The target is a putative tRNA (cytidine(34)-2'-O)-methyltransferase.

Target sequence: MDSRTRRRPHSFVEPVDIDASRGDEGPRVNIVLVEPEIPQNTGTIVRLAAATRCPLHLVEPLGFELSERAIRRAGLDYWQHASVTTYPSYKALRDAHPDGRFWFTSKKAKRLYTSVTYRPDDFLVFGRETTGLPEEMIAADPERCIGIPMFGPVRSLNLANAVSVVVYEALRQLRGF

Starting minibinder sequence: PLEQRKALYRANNRLFSLVVRPDFFSDEDYAAYERISAAFDDLFRAEGFTEAEFQEVLGQLQDIADKLAGHLAEERQ

All structures and outcomes described here are computed predictions that have not been checked by measurement.

The first variant carries p.Phe16Trp. Phe16, in the binder's first helix, rests against the target's Pro39, Gln40 and Ala74. The variant is predicted to associate far less readily than the starting design, which remains the incumbent, or best design so far. No reliable bound arrangement emerges, so one can only infer that the larger indole ring is hard to accommodate in this sequence context.

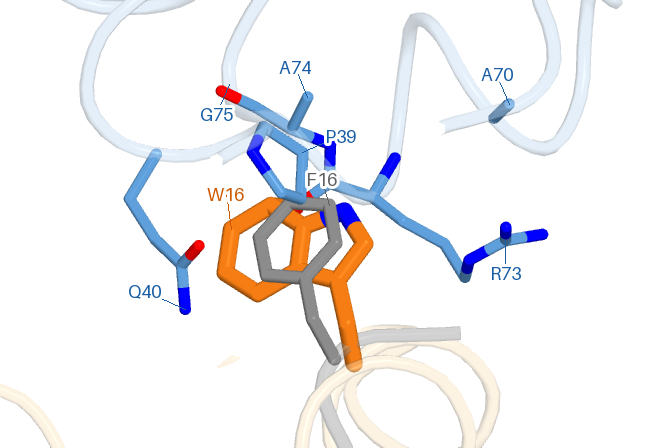
The p.Phe16Trp site near target Pro39, Gln40 and Ala74, with the old side chain in gray, the new one in orange and target residues in blue. Throughout, dashed lines are the polar contacts of just the one model drawn; the text goes by what most predictions agree on, which may be fewer bonds.

The next variant combines p.Phe16Tyr, p.Phe44Leu and p.Arg45Gln, pairing a change at the same site with changes in the second helix. There, Phe44 packs against target Ile38, Glu129 and Thr130, Arg45 touches target Asn158, and both make backbone hydrogen bonds to target Arg155. Predicted affinity after these edits is greatly reduced. The new contacts are uncertain, and the loss cannot be assigned to any one edit.

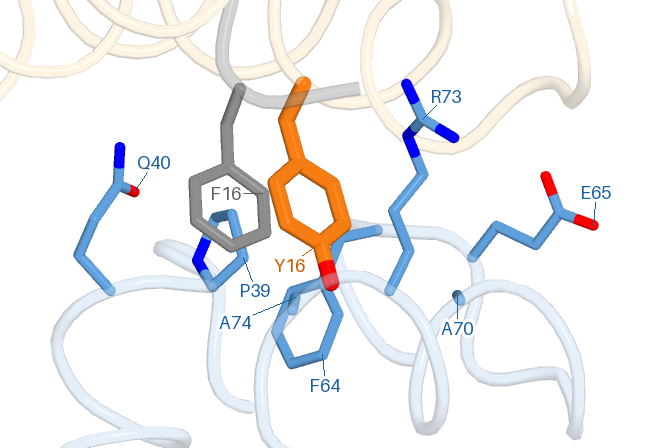
The p.Phe16Tyr site with target Pro39, Gln40, Phe64 and Ala74.

The edit p.Tyr9Phe removes the hydroxyl from a first-helix ring that lies against target loop residues Glu37, Ile38 and Thr130. If the binder undergoes this edit, its complex is expected to form less readily. The variant cannot be placed with confidence, but because the ring is retained, the hydroxyl probably contributes something, perhaps by suiting the polar glutamate and threonine nearby.

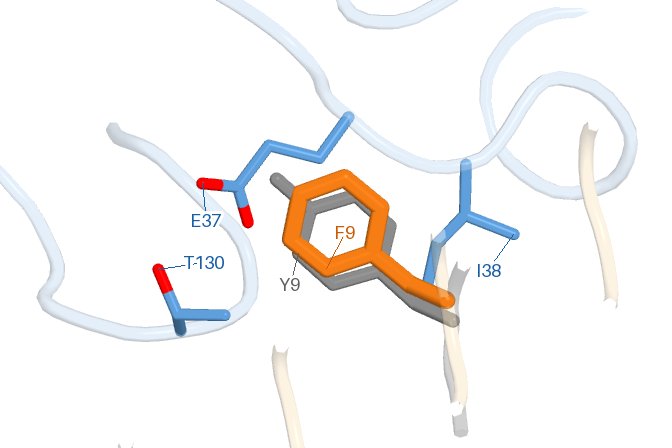
The p.Tyr9Phe site with target Glu37, Ile38 and Thr130.

With p.Phe44Asp, a small acid replaces the ring that covers target Ile38, Glu129 and Thr130. The edit has a roughly neutral influence on predicted binding and is not carried forward. Asp44 keeps the backbone hydrogen bond to target Arg155 and adds a salt bridge to it, while binder Tyr9 gains contact with target Glu129. These gains plausibly offset the lost aromatic packing.

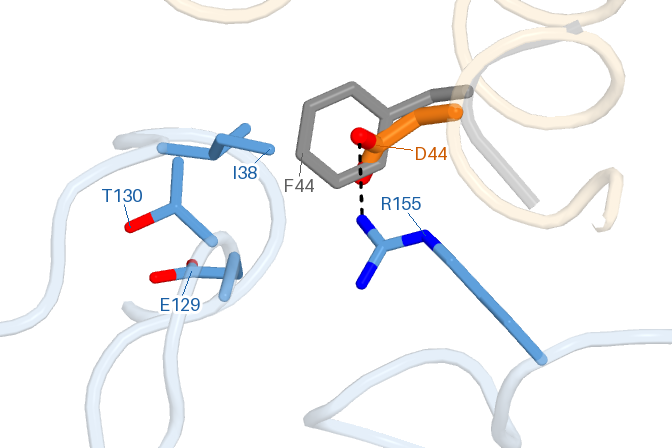
The p.Phe44Asp site with target Ile38, Glu129, Thr130 and Arg155.

Another variant joins p.Asn12Gln, p.Val20Tyr and p.Phe44Tyr. In the binder's first helix, Asn12 hydrogen-bonds to target Gln40 and Val20 leans on target Arg73, while Phe44 in the second lies against target Ile38, Glu129 and Thr130. This variant is modelled as a far weaker binder than the incumbent, and its position on the target is unresolved. Every edit enlarges a contacting side chain, so crowding is possible, though the effects cannot be separated.

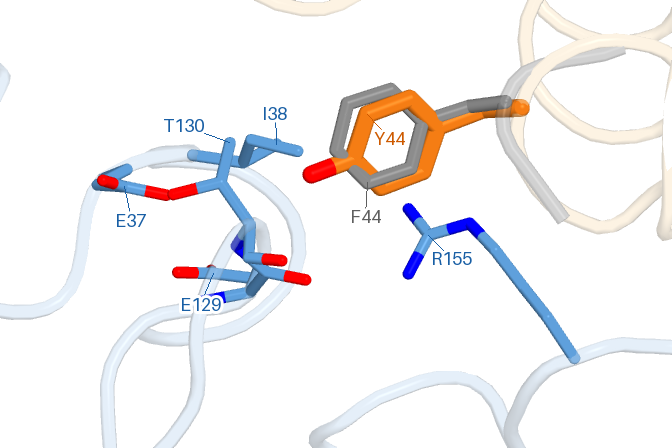
The p.Phe44Tyr site, overlaid on the earlier design's pose, with target Ile38, Glu129, Thr130 and Arg155.

The edits p.Arg5Lys, p.Tyr9Phe and p.Glu47Gln come together next. Arg5, in the first helix, touches the similarly charged target Arg155, and Tyr9 meets target Glu37, Ile38 and Thr130. Glu47, in a binder loop, lies along target Pro153, Val154 and Arg155. With these edits in place, predicted engagement is far worse than for the incumbent. No dependable contacts can be read. Since p.Tyr9Phe alone costs less, one or both of the other edits probably add to the loss.

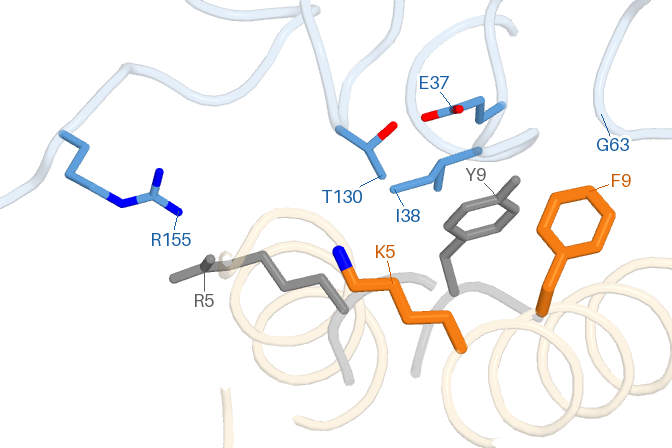
The p.Tyr9Phe and p.Arg5Lys sites with target Glu37, Ile38, Thr130 and Arg155.

The edit p.Phe16Arg puts a flexible, positively charged side chain where the phenyl ring meets target Pro39, Gln40 and Ala74. The variant is predicted to associate far less readily than the incumbent. It has no trustworthy placement, but the charge may suit the nonpolar proline and alanine poorly and may be repelled by target Arg73.

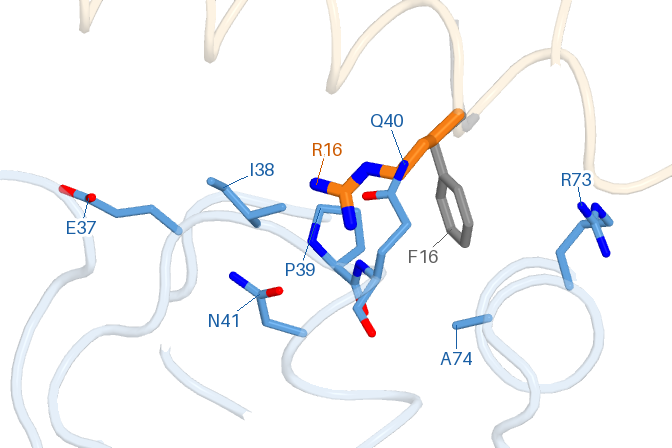
The p.Phe16Arg site, overlaid on the earlier design's pose, with target Pro39, Gln40, Arg73 and Ala74.

In p.Phe16Leu, the same ring over target Pro39, Gln40 and Ala74 gives way to a smaller, branched hydrocarbon. Computed affinity is sharply reduced. The bound geometry is again uncertain, but hydrophobicity alone appears insufficient here. A flat aromatic face, which stacks well on proline, may be part of what is needed.

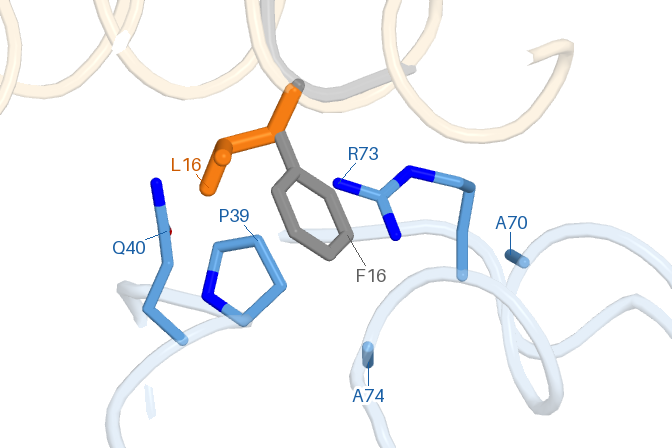
The p.Phe16Leu site, overlaid on the earlier design's pose, with target Pro39, Gln40 and Ala74.

The edit p.Asn13Tyr changes a first-helix residue that touches target Pro39 and hydrogen-bonds to the backbone of target Glu37 and Gly63. If the binder takes this edit, the complex is expected to form far less readily. Although no clear binding mode emerges, a likely reason is that a bulky phenol cannot reproduce the hydrogen bonds of a short amide.

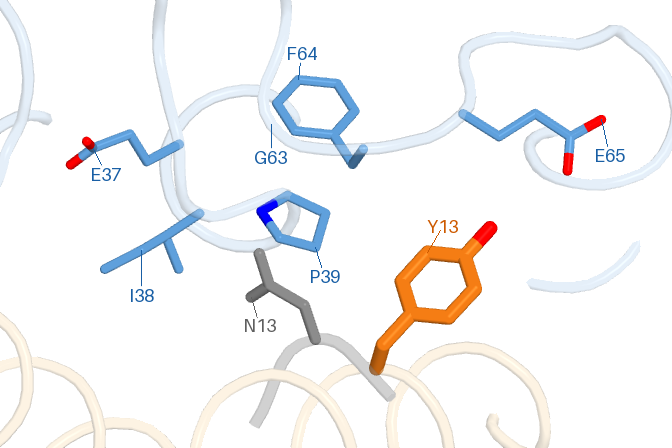
The p.Asn13Tyr site with target Glu37, Pro39 and Gly63.

The edit p.Pro22Leu falls in the loop after the binder's first helix, where the proline makes no consistent contact with the target. The change favors predicted binding, and this variant becomes the incumbent. Leu22 makes a backbone hydrogen bond to target Arg73, and its neighbor Arg21 gains one to target Arg69. Because these are backbone contacts, the benefit may come more from releasing proline's constraint on the chain than from the leucine side chain.

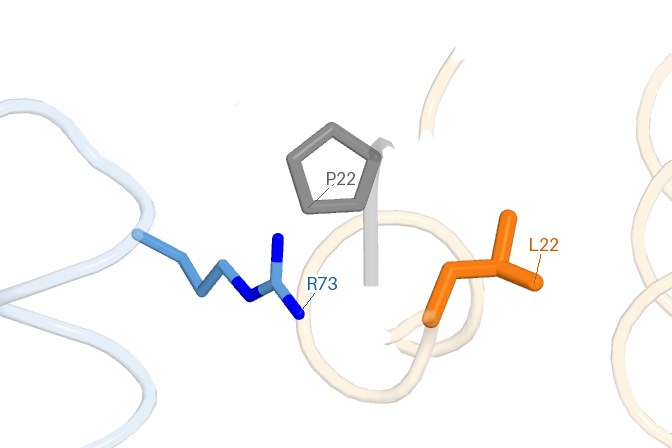
The p.Pro22Leu site with target Arg73, with the old binder overlaid on the new pose.

On this background, p.Asp41Tyr replaces a second-helix carboxylate that hydrogen-bonds to target Asn158. The variant is predicted to be a much weaker binder than the incumbent. Where the tyrosine would sit is unclear, but losing a compact hydrogen-bond acceptor and adding bulk could both contribute.

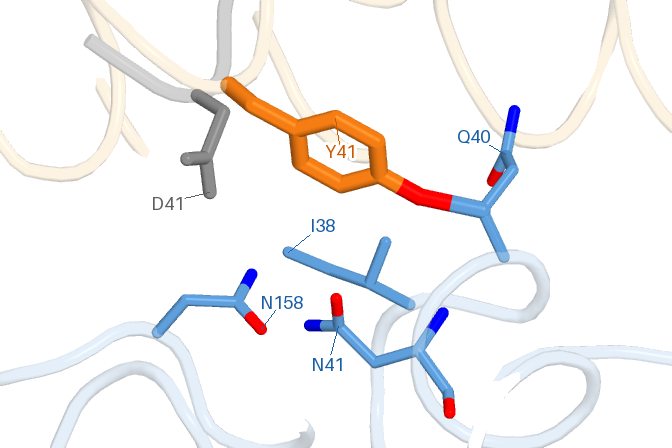
The p.Asp41Tyr site with target Ile38, Gln40, Asn41 and Asn158.

Next comes p.Val20Phe. In the incumbent, Val20 nestles against the target's helical residues Arg69, Ala70 and Arg73, with a backbone hydrogen bond to the last. With phenylalanine in place, the target is expected to be engaged far less well. The modelled complex is too uncertain to show why, though a large ring might hold the two helices apart.

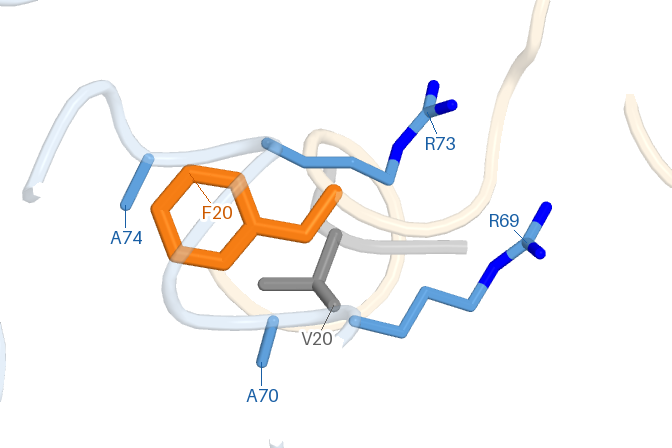
The p.Val20Phe site with target Arg69, Ala70 and Arg73.

The edit p.Ser37Val alters a second-helix serine that only grazes target Gln40. The variant is predicted to associate more readily than the incumbent and takes its place, carrying Leu22 along. Val37 now packs against that glutamine, suggesting that a modest increase in nonpolar volume fills space the serine leaves open.

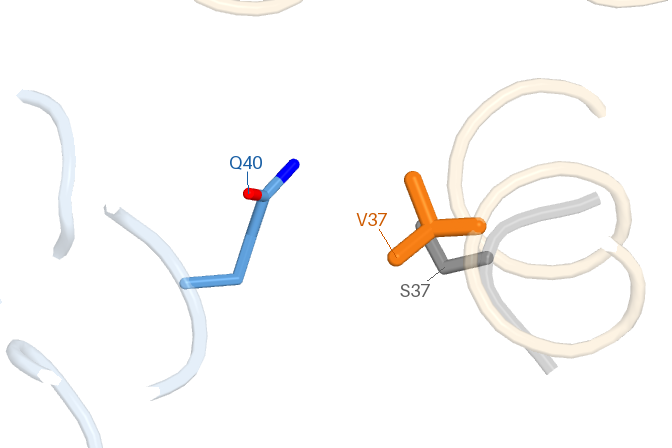
The p.Ser37Val site with target Gln40.

The edit p.Arg45Asn shortens another second-helix residue. In the incumbent, Arg45 pairs backbone to backbone with target Arg155, hydrogen-bonds to the backbone of target Leu157 and touches target Asn158. Predicted affinity after the edit is improved, and Asn45 joins Leu22 and Val37 in the incumbent. It keeps the backbone pairing and adds both backbone and side-chain hydrogen bonds to target Ser156. The contacts with target Leu157 and Asn158 disappear, as does binder Glu47's packing against target Arg155. Closer pairing with this loop probably outweighs those losses, and removing a positive charge near Arg155 may also help.

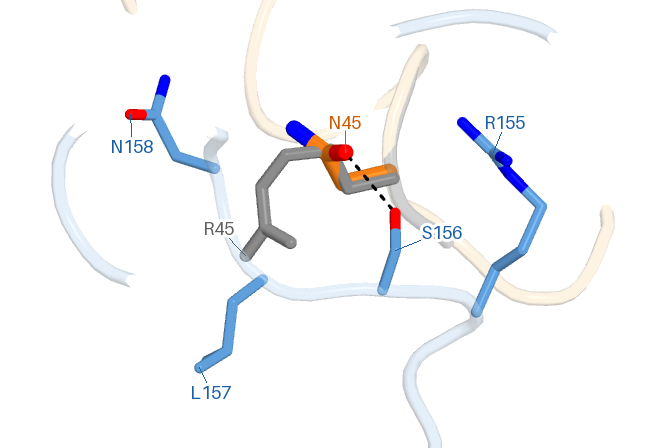
The p.Arg45Asn site with target Arg155, Ser156, Leu157 and Asn158.

The following variant combines p.Val19Tyr, p.Tyr33Thr and p.Phe40Ile. Val19, in the first helix, meets target Arg73 through packing and a backbone hydrogen bond. In the second helix, Tyr33 hydrogen-bonds to target Gln40 and Phe40 rests on target Ile38. If the binder undergoes these edits, the complex is predicted to form far less readily.

Tyr19 preserves the old contacts, and binder Phe16 and Phe25 gain packing against target Arg73. However, Thr33 has no lasting contact with the target, and Ile40 only brushes target Ile38. Binder Leu2 and Tyr9 also lose touch with target Thr130, and Tyr9 with target Ile38. The smaller second-helix side chains may let the binder shift away from those loops, although no edit is tested alone.

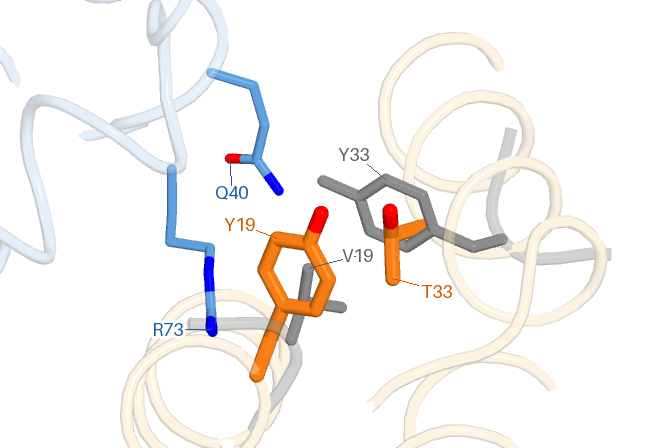
The p.Val19Tyr and p.Tyr33Thr sites with target Gln40 and Arg73.

Another combination brings together p.Phe16Trp, p.Arg21Glu and p.Phe25Ile. Binder Phe16 lies on target Pro39, Gln40 and Ala74. Arg21, at the end of the first helix, makes a backbone hydrogen bond to target Arg69, and Phe25, in the following loop, has no stable target contact. Together these edits favor predicted binding, and the variant becomes the incumbent.

Trp16 keeps target Pro39 and Gln40 and reaches Phe64 and Ala70 in place of Ala74. Glu21 retains the backbone bond and adds a salt bridge to target Arg69, while Ile25 stays out of steady contact. Recall that p.Phe16Trp alone fares far worse in the starting design. The salt bridge or the previously retained edits may position the binder so that the indole fits, but the gain cannot be credited to any single change.

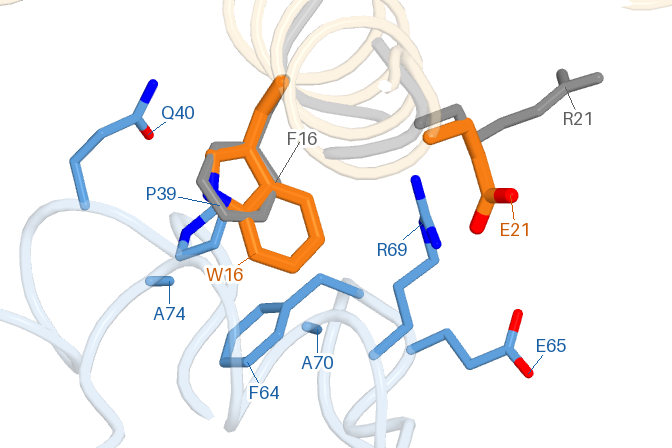
The p.Phe16Trp and p.Arg21Glu sites with target Pro39, Gln40, Phe64, Arg69 and Ala70.

This variant is the best overall, carrying p.Phe16Trp, p.Arg21Glu, p.Pro22Leu, p.Phe25Ile, p.Ser37Val and p.Arg45Asn. It ranks far above the starting design, and its interface is predicted with confidence.

Final sequence: PLEQRKALYRANNRLWSLVVELDFISDEDYAAYERIVAAFDDLFNAEGFTEAEFQEVLGQLQDIADKLAGHLAEERQ

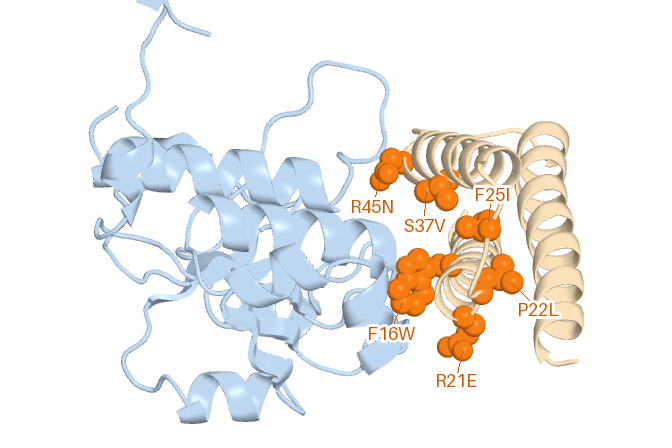
The whole final complex, with the target in pale blue, the binder in pale orange and the side chains that differ from the start as orange spheres.

Along the binder's first helix, the predictions favor tyrosine at position 9 against target Glu37, Ile38 and Thr130, and a short amide at 13 for the backbone of target Glu37 and Gly63. Position 16 suits an aromatic ring over target Pro39 and Gln40, with tryptophan succeeding only alongside other edits. Facing target Arg69 and Arg73, the predictions favor a compact valine at 20 and leucine over proline at 22. The best design also offers target Arg69 salt bridges from binder Glu21 and Asp23.

Along the second helix, the favored arrangement has Tyr33 and Val37 meeting target Gln40, Phe40 covering target Ile38, and the short polar Asp41 and Asn45 bonding to the target loop from Arg155 to Asn158. Binder position 44 accepts either phenylalanine packing or an aspartate salt bridge. The predictions argue against large rings at binder positions 13, 20 and 41, leucine or arginine at 16, and loss of the hydroxyl at 9. Shrinking the aromatics at 33 and 40 also looks risky, although that evidence comes only from a combined variant.